Client: The target is a pectinesterase inhibitor domain-containing protein from Brassica, possibly a single domain of it: MALAISQAEKTAVFVDETAKKDPTLKASFTECHKAYLAVVADLKSANVKLKLSPDTAHYDVRASNDKIRRVAELVGTNSDTASTTLKEMTMQMEKLLDLAAGAADAVDDDDENIHRRV

The starting antibody Fv, numbered sequentially along each chain, is: VH: QVQLVQSGGEVKKPGASVKVSCKASGYTDDDDYISWVRQAPGQGLEWMGWILPSVEFPKYAQKVQGRVSMTIDTHTSTANMELRSLRSDDTAVYYCAKTPVVSSGGGTGDKFPVWGQGTTVTVSS VL: DVVMTQSPLSLPVTLGQPASISCRSSQSLLDSNGDSYLSWFQQRPGQSPRRLIYKASNRASGVPDRFSGSGSGTDFTLKISRVEAEDVGVYYCMQDLQLPYTFGGGTKVEIK

Computed backbone of the complex, before any changes:
Amino acid sequence: MALAISQAEKTAVFVDETAKKDPTLKASFTECHKAYLAVVADLKSANVKLKLSPDTAHYDVRASNDKIRRVAELVGTNSDTASTTLKEMTMQMEKLLDLAAGAADAVDDDDENIHRRV
Amino acid sequence: QVQLVQSGGEVKKPGASVKVSCKASGYTDDDDYISWVRQAPGQGLEWMGWILPSVEFPKYAQKVQGRVSMTIDTHTSTANMELRSLRSDDTAVYYCAKTPVVSSGGGTGDKFPVWGQGTTVTVSS
Amino acid sequence: DVVMTQSPLSLPVTLGQPASISCRSSQSLLDSNGDSYLSWFQQRPGQSPRRLIYKASNRASGVPDRFSGSGSGTDFTLKISRVEAEDVGVYYCMQDLQLPYTFGGGTKVEIK
């Protein structure tokens, strides 16, 4: 979870700075910046919830996946260097979110096993 | 303008490691990729990978994945490429090159406008 | 990976005459904006590569206007309208549409 939050924060900074520097990218990267800020918020919420309410943490991770998919759609056909960079960062985010989802599933399985023993 | 100055040539034995450095002079923008491209004697050019210094985001070519590390020291504006477990077919001239993420002309897409002078690495037993 | 194929491999030319180098990609290099992501580099003997052309047809800064690039999609050409002695070297095309970026095998230009 911490690695995913760190990656999302770095990506948000990159997208914001790029939107400010390149007028041709401003519209798409402004939308990508909004999406990544929302991902940061979702993942910080999920990180808190993993200890207290793991099934609600899955919800936040799933909401982040939708936002990441939206970013991929916004930049997926562009081949300029900045769009290529964001595409690669977003693919890395997808991998980190898959790992986070797998960890949450493992916590749920442990809770079910405890109930069966009782 | 920006110049890329690379470290001096090296002779290594198989199984050793080499670190090639690339220092940007006159460069103050940390938005540029540093790429590494090599050229074996009498051969063409091969892209090895790149790193974006501002977020330390490396990407490596599959052929060298697992043997290469690319880093940047933003304090000294120096990129480093380390290649481990050297083999005789790693004998090459190693170039660093820059690719701007964003151009001042309002567009991107230019690749490798600036190259270092090259560093000869010889791997022999 | 996108395979880049250059022809000819060796190109002997006469000073003052035109020269033409072909490059073909294994897939289209067009992006959604209609730009073809193909660059041309010159490597003079003993020197680093130098960028000549980017996005198929745009001359890089400081490149003489006797160099021109054309083509789109999968087939590209570098032309030198009047070859000079300083044009001796190896010329490479490179696709920069997608990672990993890949180079053609090179075309060696020599003066007859």

Consultant: The structures are computed, and each effect comes from a model's assessment of the predicted interface, not from measurement.

Client: What does VH Tyr33→Thr/Phe57→Lys/Val101→Trp/Lys111→Gln do?

Consultant: Predicted binding is sharply reduced, with no reliable pose. In the parent sequence, VH Tyr33 hydrogen-bonds to target Thr85, VH Phe57 rests against target Glu88 and Met89, and VH Val101 meets target Phe14 and Ala82. Tryptophan may be too bulky there and lysine a poor partner for methionine, but the mutations cannot be judged separately.

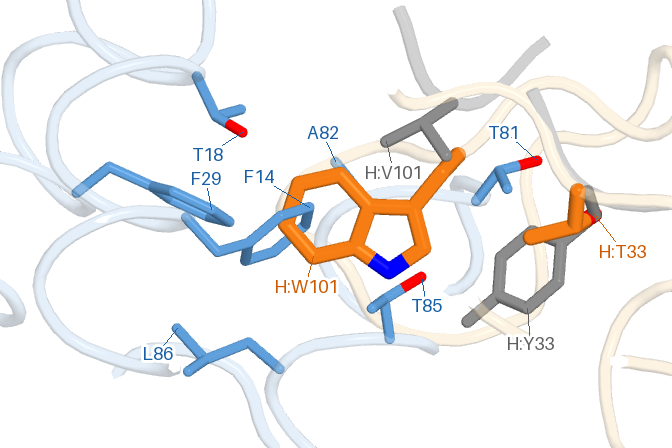
VH Val101→Trp and Tyr33→Thr overlaid on the parent pose near target Phe14, Ala82 and Thr85, with old side chains gray, new ones orange and target residues blue. Only one of the repeated predictions is pictured each time, with dashes for its possible hydrogen bonds; the text follows the consensus of the predictions, so the two can differ.

Client: And VH Trp50→Glu/Thr99→Gln/Val102→Ile with VL Tyr101→Phe?

Consultant: That ranks far lower, and the model cannot place it with confidence. VH Trp50 originally lies against target Thr84, VH Thr99 against Thr81, and VH Val102 against Lys21 and Asp22. Swapping a broad ring for a negative charge near target Glu88 is a plausible cause.

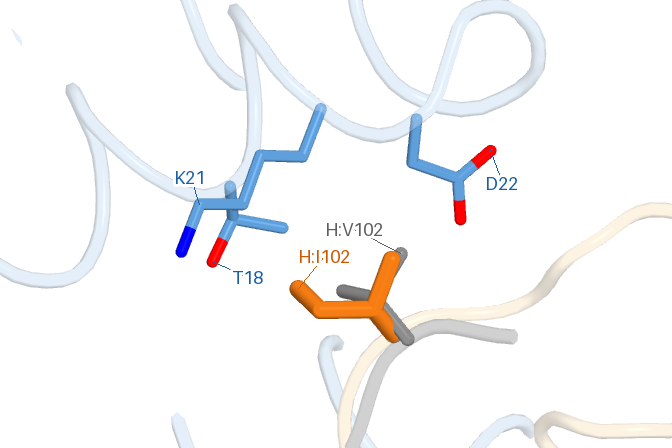
VH Val102→Ile with target Thr18, Lys21 and Asp22.

Client: What about VH Tyr33→Leu/Val102→Ile?

Consultant: Predicted binding is improved, and this becomes the parent sequence. VH Ile102, one carbon larger than valine, keeps target Lys21 and Asp22 and also reaches Thr18. VH Leu33 gives up the hydrogen bond to target Thr85, while VH Leu52 gains contact with target Met89 and VH Val55 with Lys10. The smaller residue at 33 may let CDR-H2 settle closer, though either mutation could be responsible.

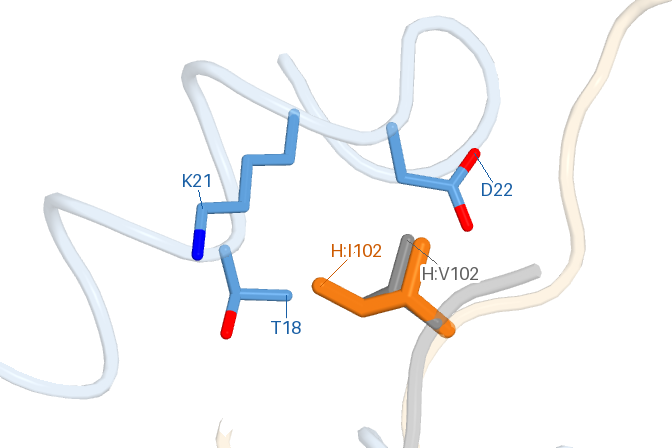
VH Val102→Ile beside target Thr18, Lys21 and Asp22.

Client: How does VH Leu33→Phe/Phe57→Ile with VL Tyr37→Phe/Leu97→Met fare?

Consultant: It is expected to hurt badly, and no dependable pose emerges. The VH Phe57 ring spans target Glu88, Met89 and Gln92, a surface isoleucine may not cover. VL Tyr37, beside target Ser79 and Asp80, also loses its hydroxyl. Either could matter, as could the other mutations.

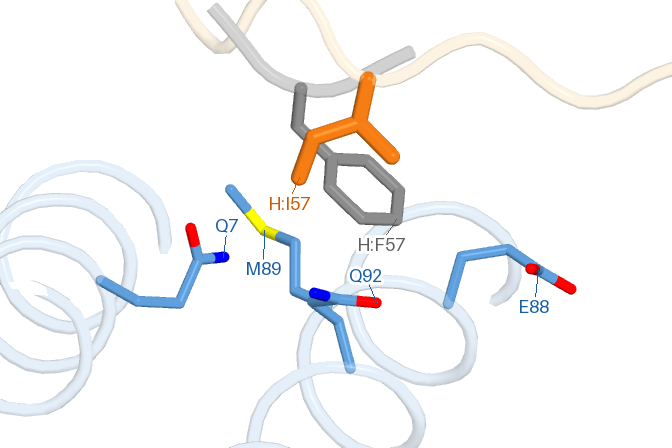
VH Phe57→Ile with target Gln7, Glu88, Met89 and Gln92.

Client: What happens with VH Ser54→Gly and VL Asp31→Ser?

Consultant: The design ranks much lower and has no trustworthy pose. VH Ser54 only grazes target Lys10, and VL Asp31 only grazes target Ser79, so the contacts do not explain it. Both might support loop shape.

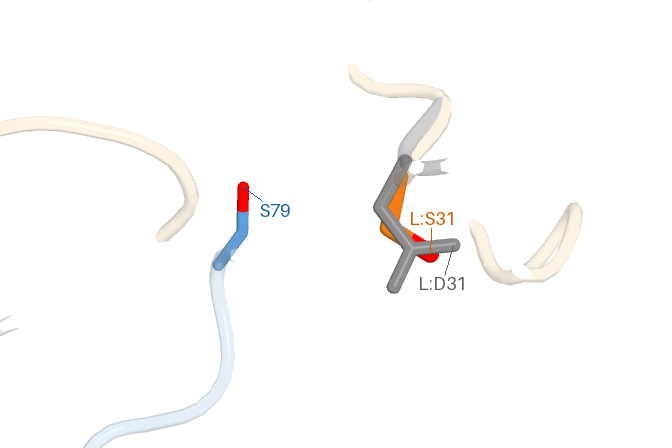
VL Asp31→Ser overlaid on the parent pose near target Ser79.

Client: And VH Val55→Ala/Thr99→Arg?

Consultant: Predicted binding is greatly reduced, again without a reliable pose. VH Val55 touches target Lys10 and Met89, and alanine offers less nonpolar surface. VH Thr99 sits just off target Thr81, where a long, charged arginine may not fit.

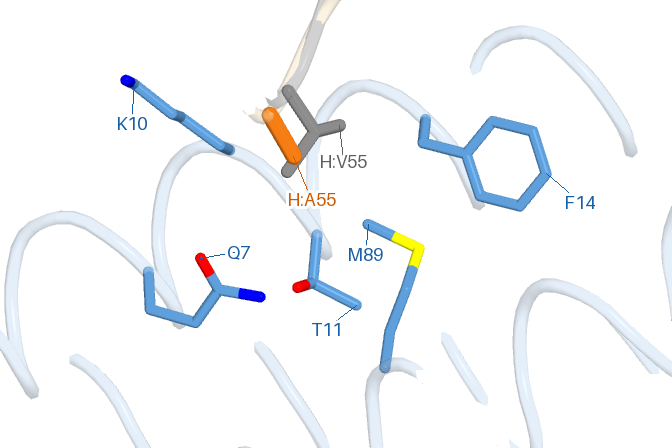
VH Val55→Ala among target Gln7, Lys10, Thr11, Phe14 and Met89.

Client: What about VH Asp31→Asn with VL Asp35→Asn?

Consultant: This pair is expected to help, and it is carried forward. In the parent sequence, VH Asp31 only brushes target Phe14. Asparagine lies against that ring and hydrogen-bonds to target Glu17, plausibly because an amide can donate to a carboxylate that would repel aspartate. VL 35 has no steady target contact either way, though an effect of removing its charge cannot be excluded.

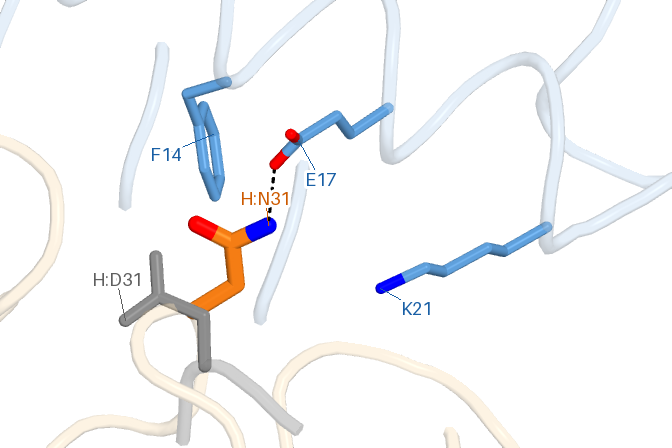
VH Asp31→Asn with target Phe14, Glu17 and Lys21.

Client: What does VH Asp29→Arg/Lys111→Tyr do?

Consultant: It ranks lower. The salt bridge from VH Asp29 to target Lys21 disappears, as one would expect with a positive charge facing lysine. VH Tyr111 loses the lysine's faint contact with target Ser79 and Thr81, and VH Leu33 slips off Thr81. The salt bridge seems the likeliest cost.

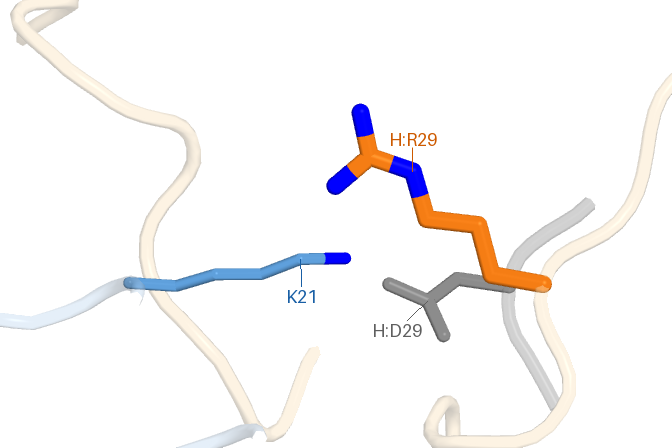
VH Asp29→Arg near target Lys21.

Client: And VH Leu33→Tyr with VL Leu97→Arg?

Consultant: Predicted binding is reduced substantially. VH Tyr33 restores the hydrogen bond to target Thr85, and VL Arg97 adds one to Ser79. However, VH Asn31 loses target Phe14 and Glu17, and VH Trp50 moves from Thr85 to Thr84. The larger side chains may buy local bonds at the expense of the overall fit.

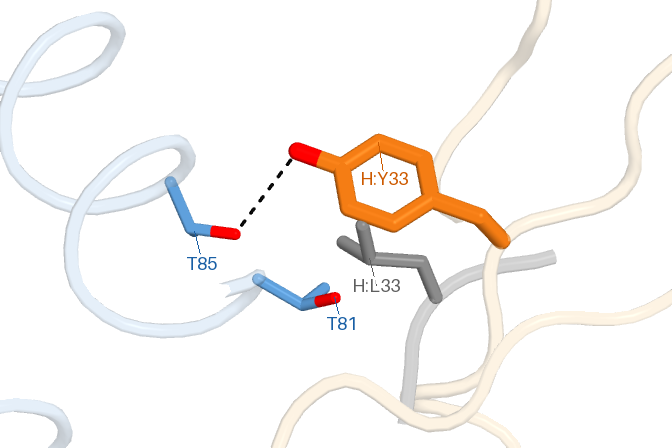
VH Leu33→Tyr with target Thr81 and Thr85.

Client: How about VH Asp29→Thr with VL Tyr37→Glu?

Consultant: That ranks far below the parent sequence. Neutral VH Thr29 forfeits the salt bridge to target Lys21. VL Tyr37 lies against target Ser79 and Asp80 and hydrogen-bonds to the Asp80 backbone, whereas glutamate keeps only Ser79, perhaps repelled by the aspartate. The backbone bond from VL Leu97 to Ser79 also goes, although VL Asp31 gains a bond to that serine.

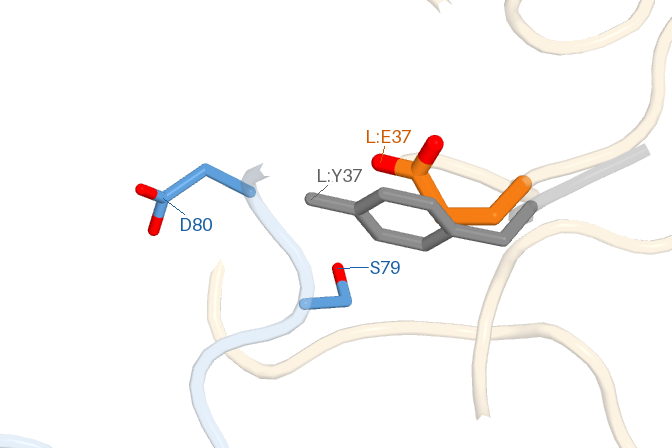
VL Tyr37→Glu with target Ser79 and Asp80.

Client: What about VH Asn31→Tyr/Val55→Thr/Ile102→Thr with VL Asp96→Gly?

Consultant: The combination is expected to hurt. VH Tyr31 still touches target Phe14 and Glu17 but lacks the hydrogen bond. VH Thr102 keeps target Asp22 and loses Lys21, whose hydrocarbon stem probably suits isoleucine better. Contacts at VH 55 and VL 96 are unchanged, and new hydrogen bonds to target Ala82 and Asn78 apparently do not compensate.

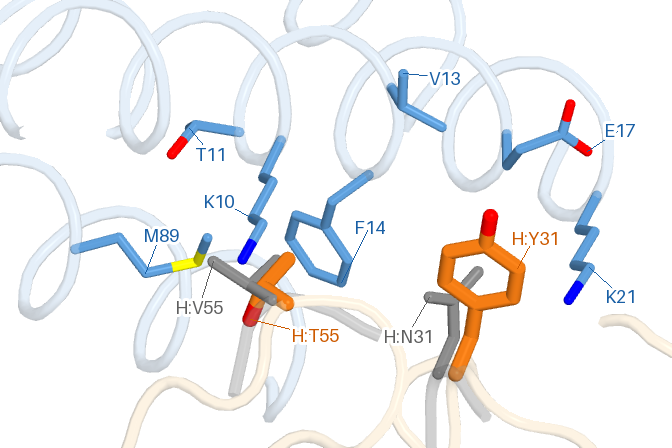
VH Val55→Thr and Asn31→Tyr with target Lys10, Phe14, Glu17 and Met89.

Client: And VH Pro113→Asp with VL Leu97→Lys?

Consultant: Predicted binding is essentially unchanged, and the parent sequence stays. VH 113 has no steady target contact before or after. VL 97 bonds to target Ser79 through its backbone, which lysine does as well as leucine.

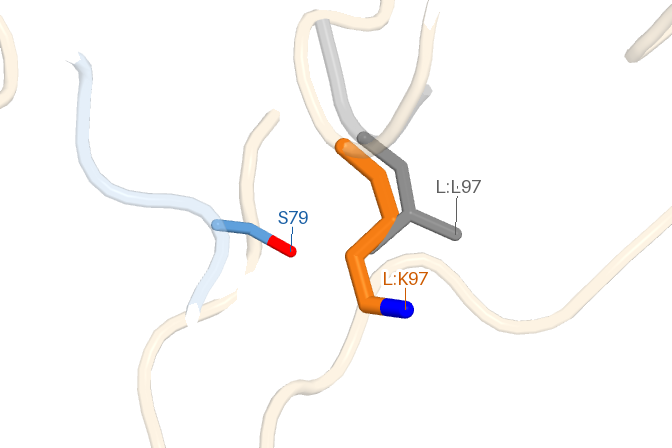
VL Leu97→Lys beside target Ser79.

Client: What does VH Leu33→Val/Leu52→Ile do?

Consultant: It ranks much lower. VH Val33 hardly reaches target Thr81, where leucine makes firm contact. VH Leu52 touches target Phe14, Thr85 and Met89, but isoleucine meets only Thr85 and Glu88. The VH Asp29 salt bridge and the contact of VH Val55 with target Lys10 also vanish. Both new side chains branch nearer the backbone, so shape probably matters here as well as hydrophobicity.

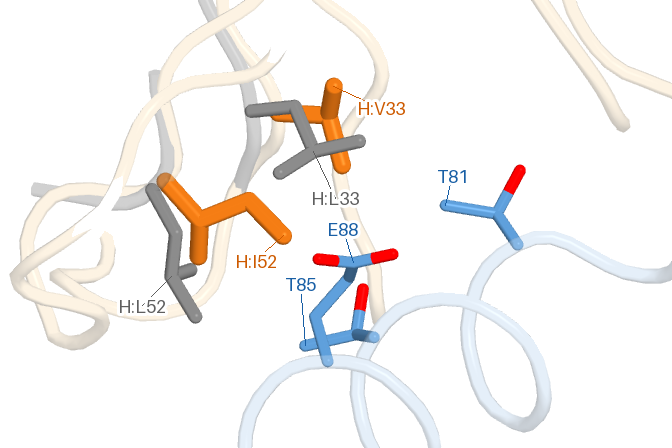
VH Leu52→Ile and Leu33→Val near target Thr81, Thr85 and Glu88, with the parent binder overlaid on the new pose.

Client: How does VH Ser103→Pro with VL Asp31→Tyr fare?

Consultant: Predicted binding is strongly reduced, and the pose shifts. The old residues only skim target Asp22 and Ser79, respectively, while both new ones press on Asp80. VH Leu33 loses target Thr81, VH Trp50 loses Glu88, and VL Tyr37 loses Ser79. A stiffer loop or an added ring may displace the antibody.

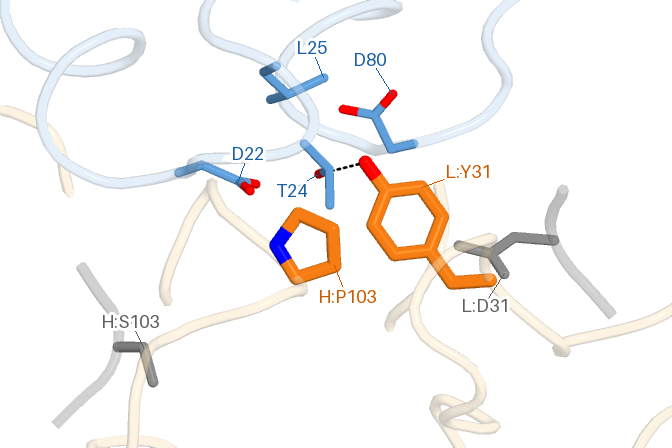
VL Asp31→Tyr and VH Ser103→Pro near target Asp22 and Asp80, with the parent binder overlaid on the new pose.

Client: What about VH Thr99→Gln/Gly109→Ser/Lys111→Gly with VL Leu97→Lys?

Consultant: It ranks higher and becomes the parent sequence. The three old VH residues scarcely reach target Thr81. Now VH Gln99 lies against it, and VH Ser109 hydrogen-bonds to both its backbone and side chain. VH Thr108 and Gly107 add backbone bonds to target Thr81 and Asp22, respectively, perhaps helped by the room VH Gly111 leaves. VL Lys97 trades the backbone bond to target Ser79 for packing, VH Leu33 leaves Thr81, and VH Ile102 leaves Asp22. Lys97 was part of a neutral pair earlier, so I infer the gain lies mainly in CDR-H3.

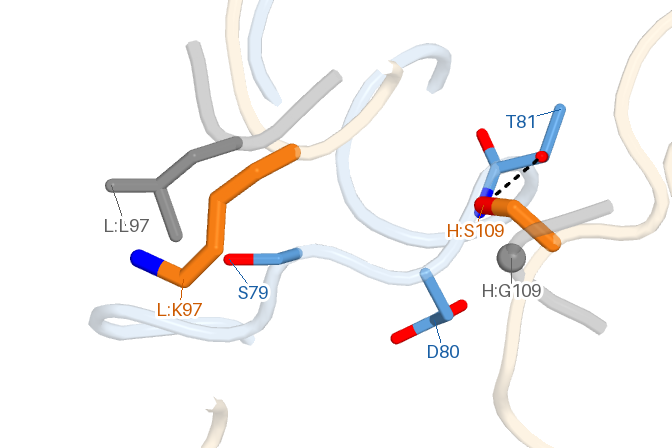
VH Gly109→Ser and VL Leu97→Lys with target Ser79, Asp80 and Thr81.

Client: Which design is best overall?

Consultant: That last one, which ranks far above the start and has a confidently predicted interface. It carries VH Asp31→Asn/Tyr33→Leu/Thr99→Gln/Val102→Ile/Gly109→Ser/Lys111→Gly and VL Asp35→Asn/Leu97→Lys: VH: QVQLVQSGGEVKKPGASVKVSCKASGYTDDNDLISWVRQAPGQGLEWMGWILPSVEFPKYAQKVQGRVSMTIDTHTSTANMELRSLRSDDTAVYYCAKQPVISSGGGTSDGFPVWGQGTTVTVSS VL: DVVMTQSPLSLPVTLGQPASISCRSSQSLLDSNGNSYLSWFQQRPGQSPRRLIYKASNRASGVPDRFSGSGSGTDFTLKISRVEAEDVGVYYCMQDKQLPYTFGGGTKVEIK

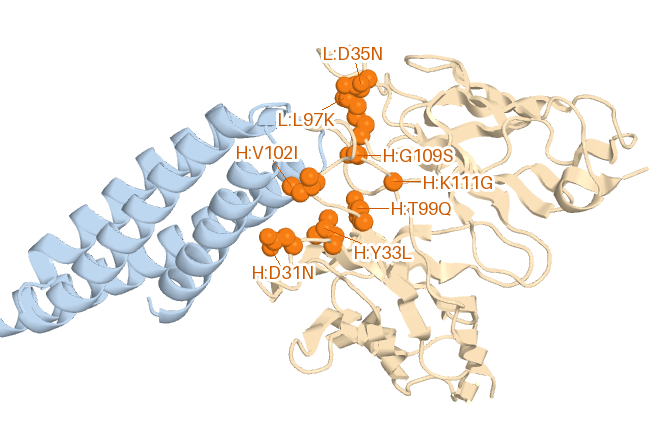
The whole final complex, with the target pale blue, the binder pale orange and side chains that differ from the start as orange spheres.

Client: So what does this target want from a binder?

Consultant: The predictions favor nonpolar cover of its helices with well-placed polar partners, though every step combines mutations, so single-position preferences are inferences. Target Phe14 and Met89 suit VH Leu52, Val55, Phe57 and Val101, while target Thr85 and Glu88 take the ring of VH Trp50. Leucine is the favored size at VH 33, and isoleucine at VH 102 covers target Thr18 and Lys21.

Target Lys21 wants an acid at VH 29, Glu88 a lysine at VH 59, and Glu17 a neutral donor such as VH Asn31. Target Thr81 suits VH Gln99, a small hydroxyl at VH 109 and the nearby loop backbone. Target Ser79 and Asp80 favor tyrosine at VL 37.

The predictions disfavor like charges facing target Lys21 or Asp80, trimming or reshaping the hydrophobic residues of CDR-H2, and adding bulk that wins a local bond while disturbing the wider fit. Even lightly touching loop positions, such as VL Asp31, call for caution.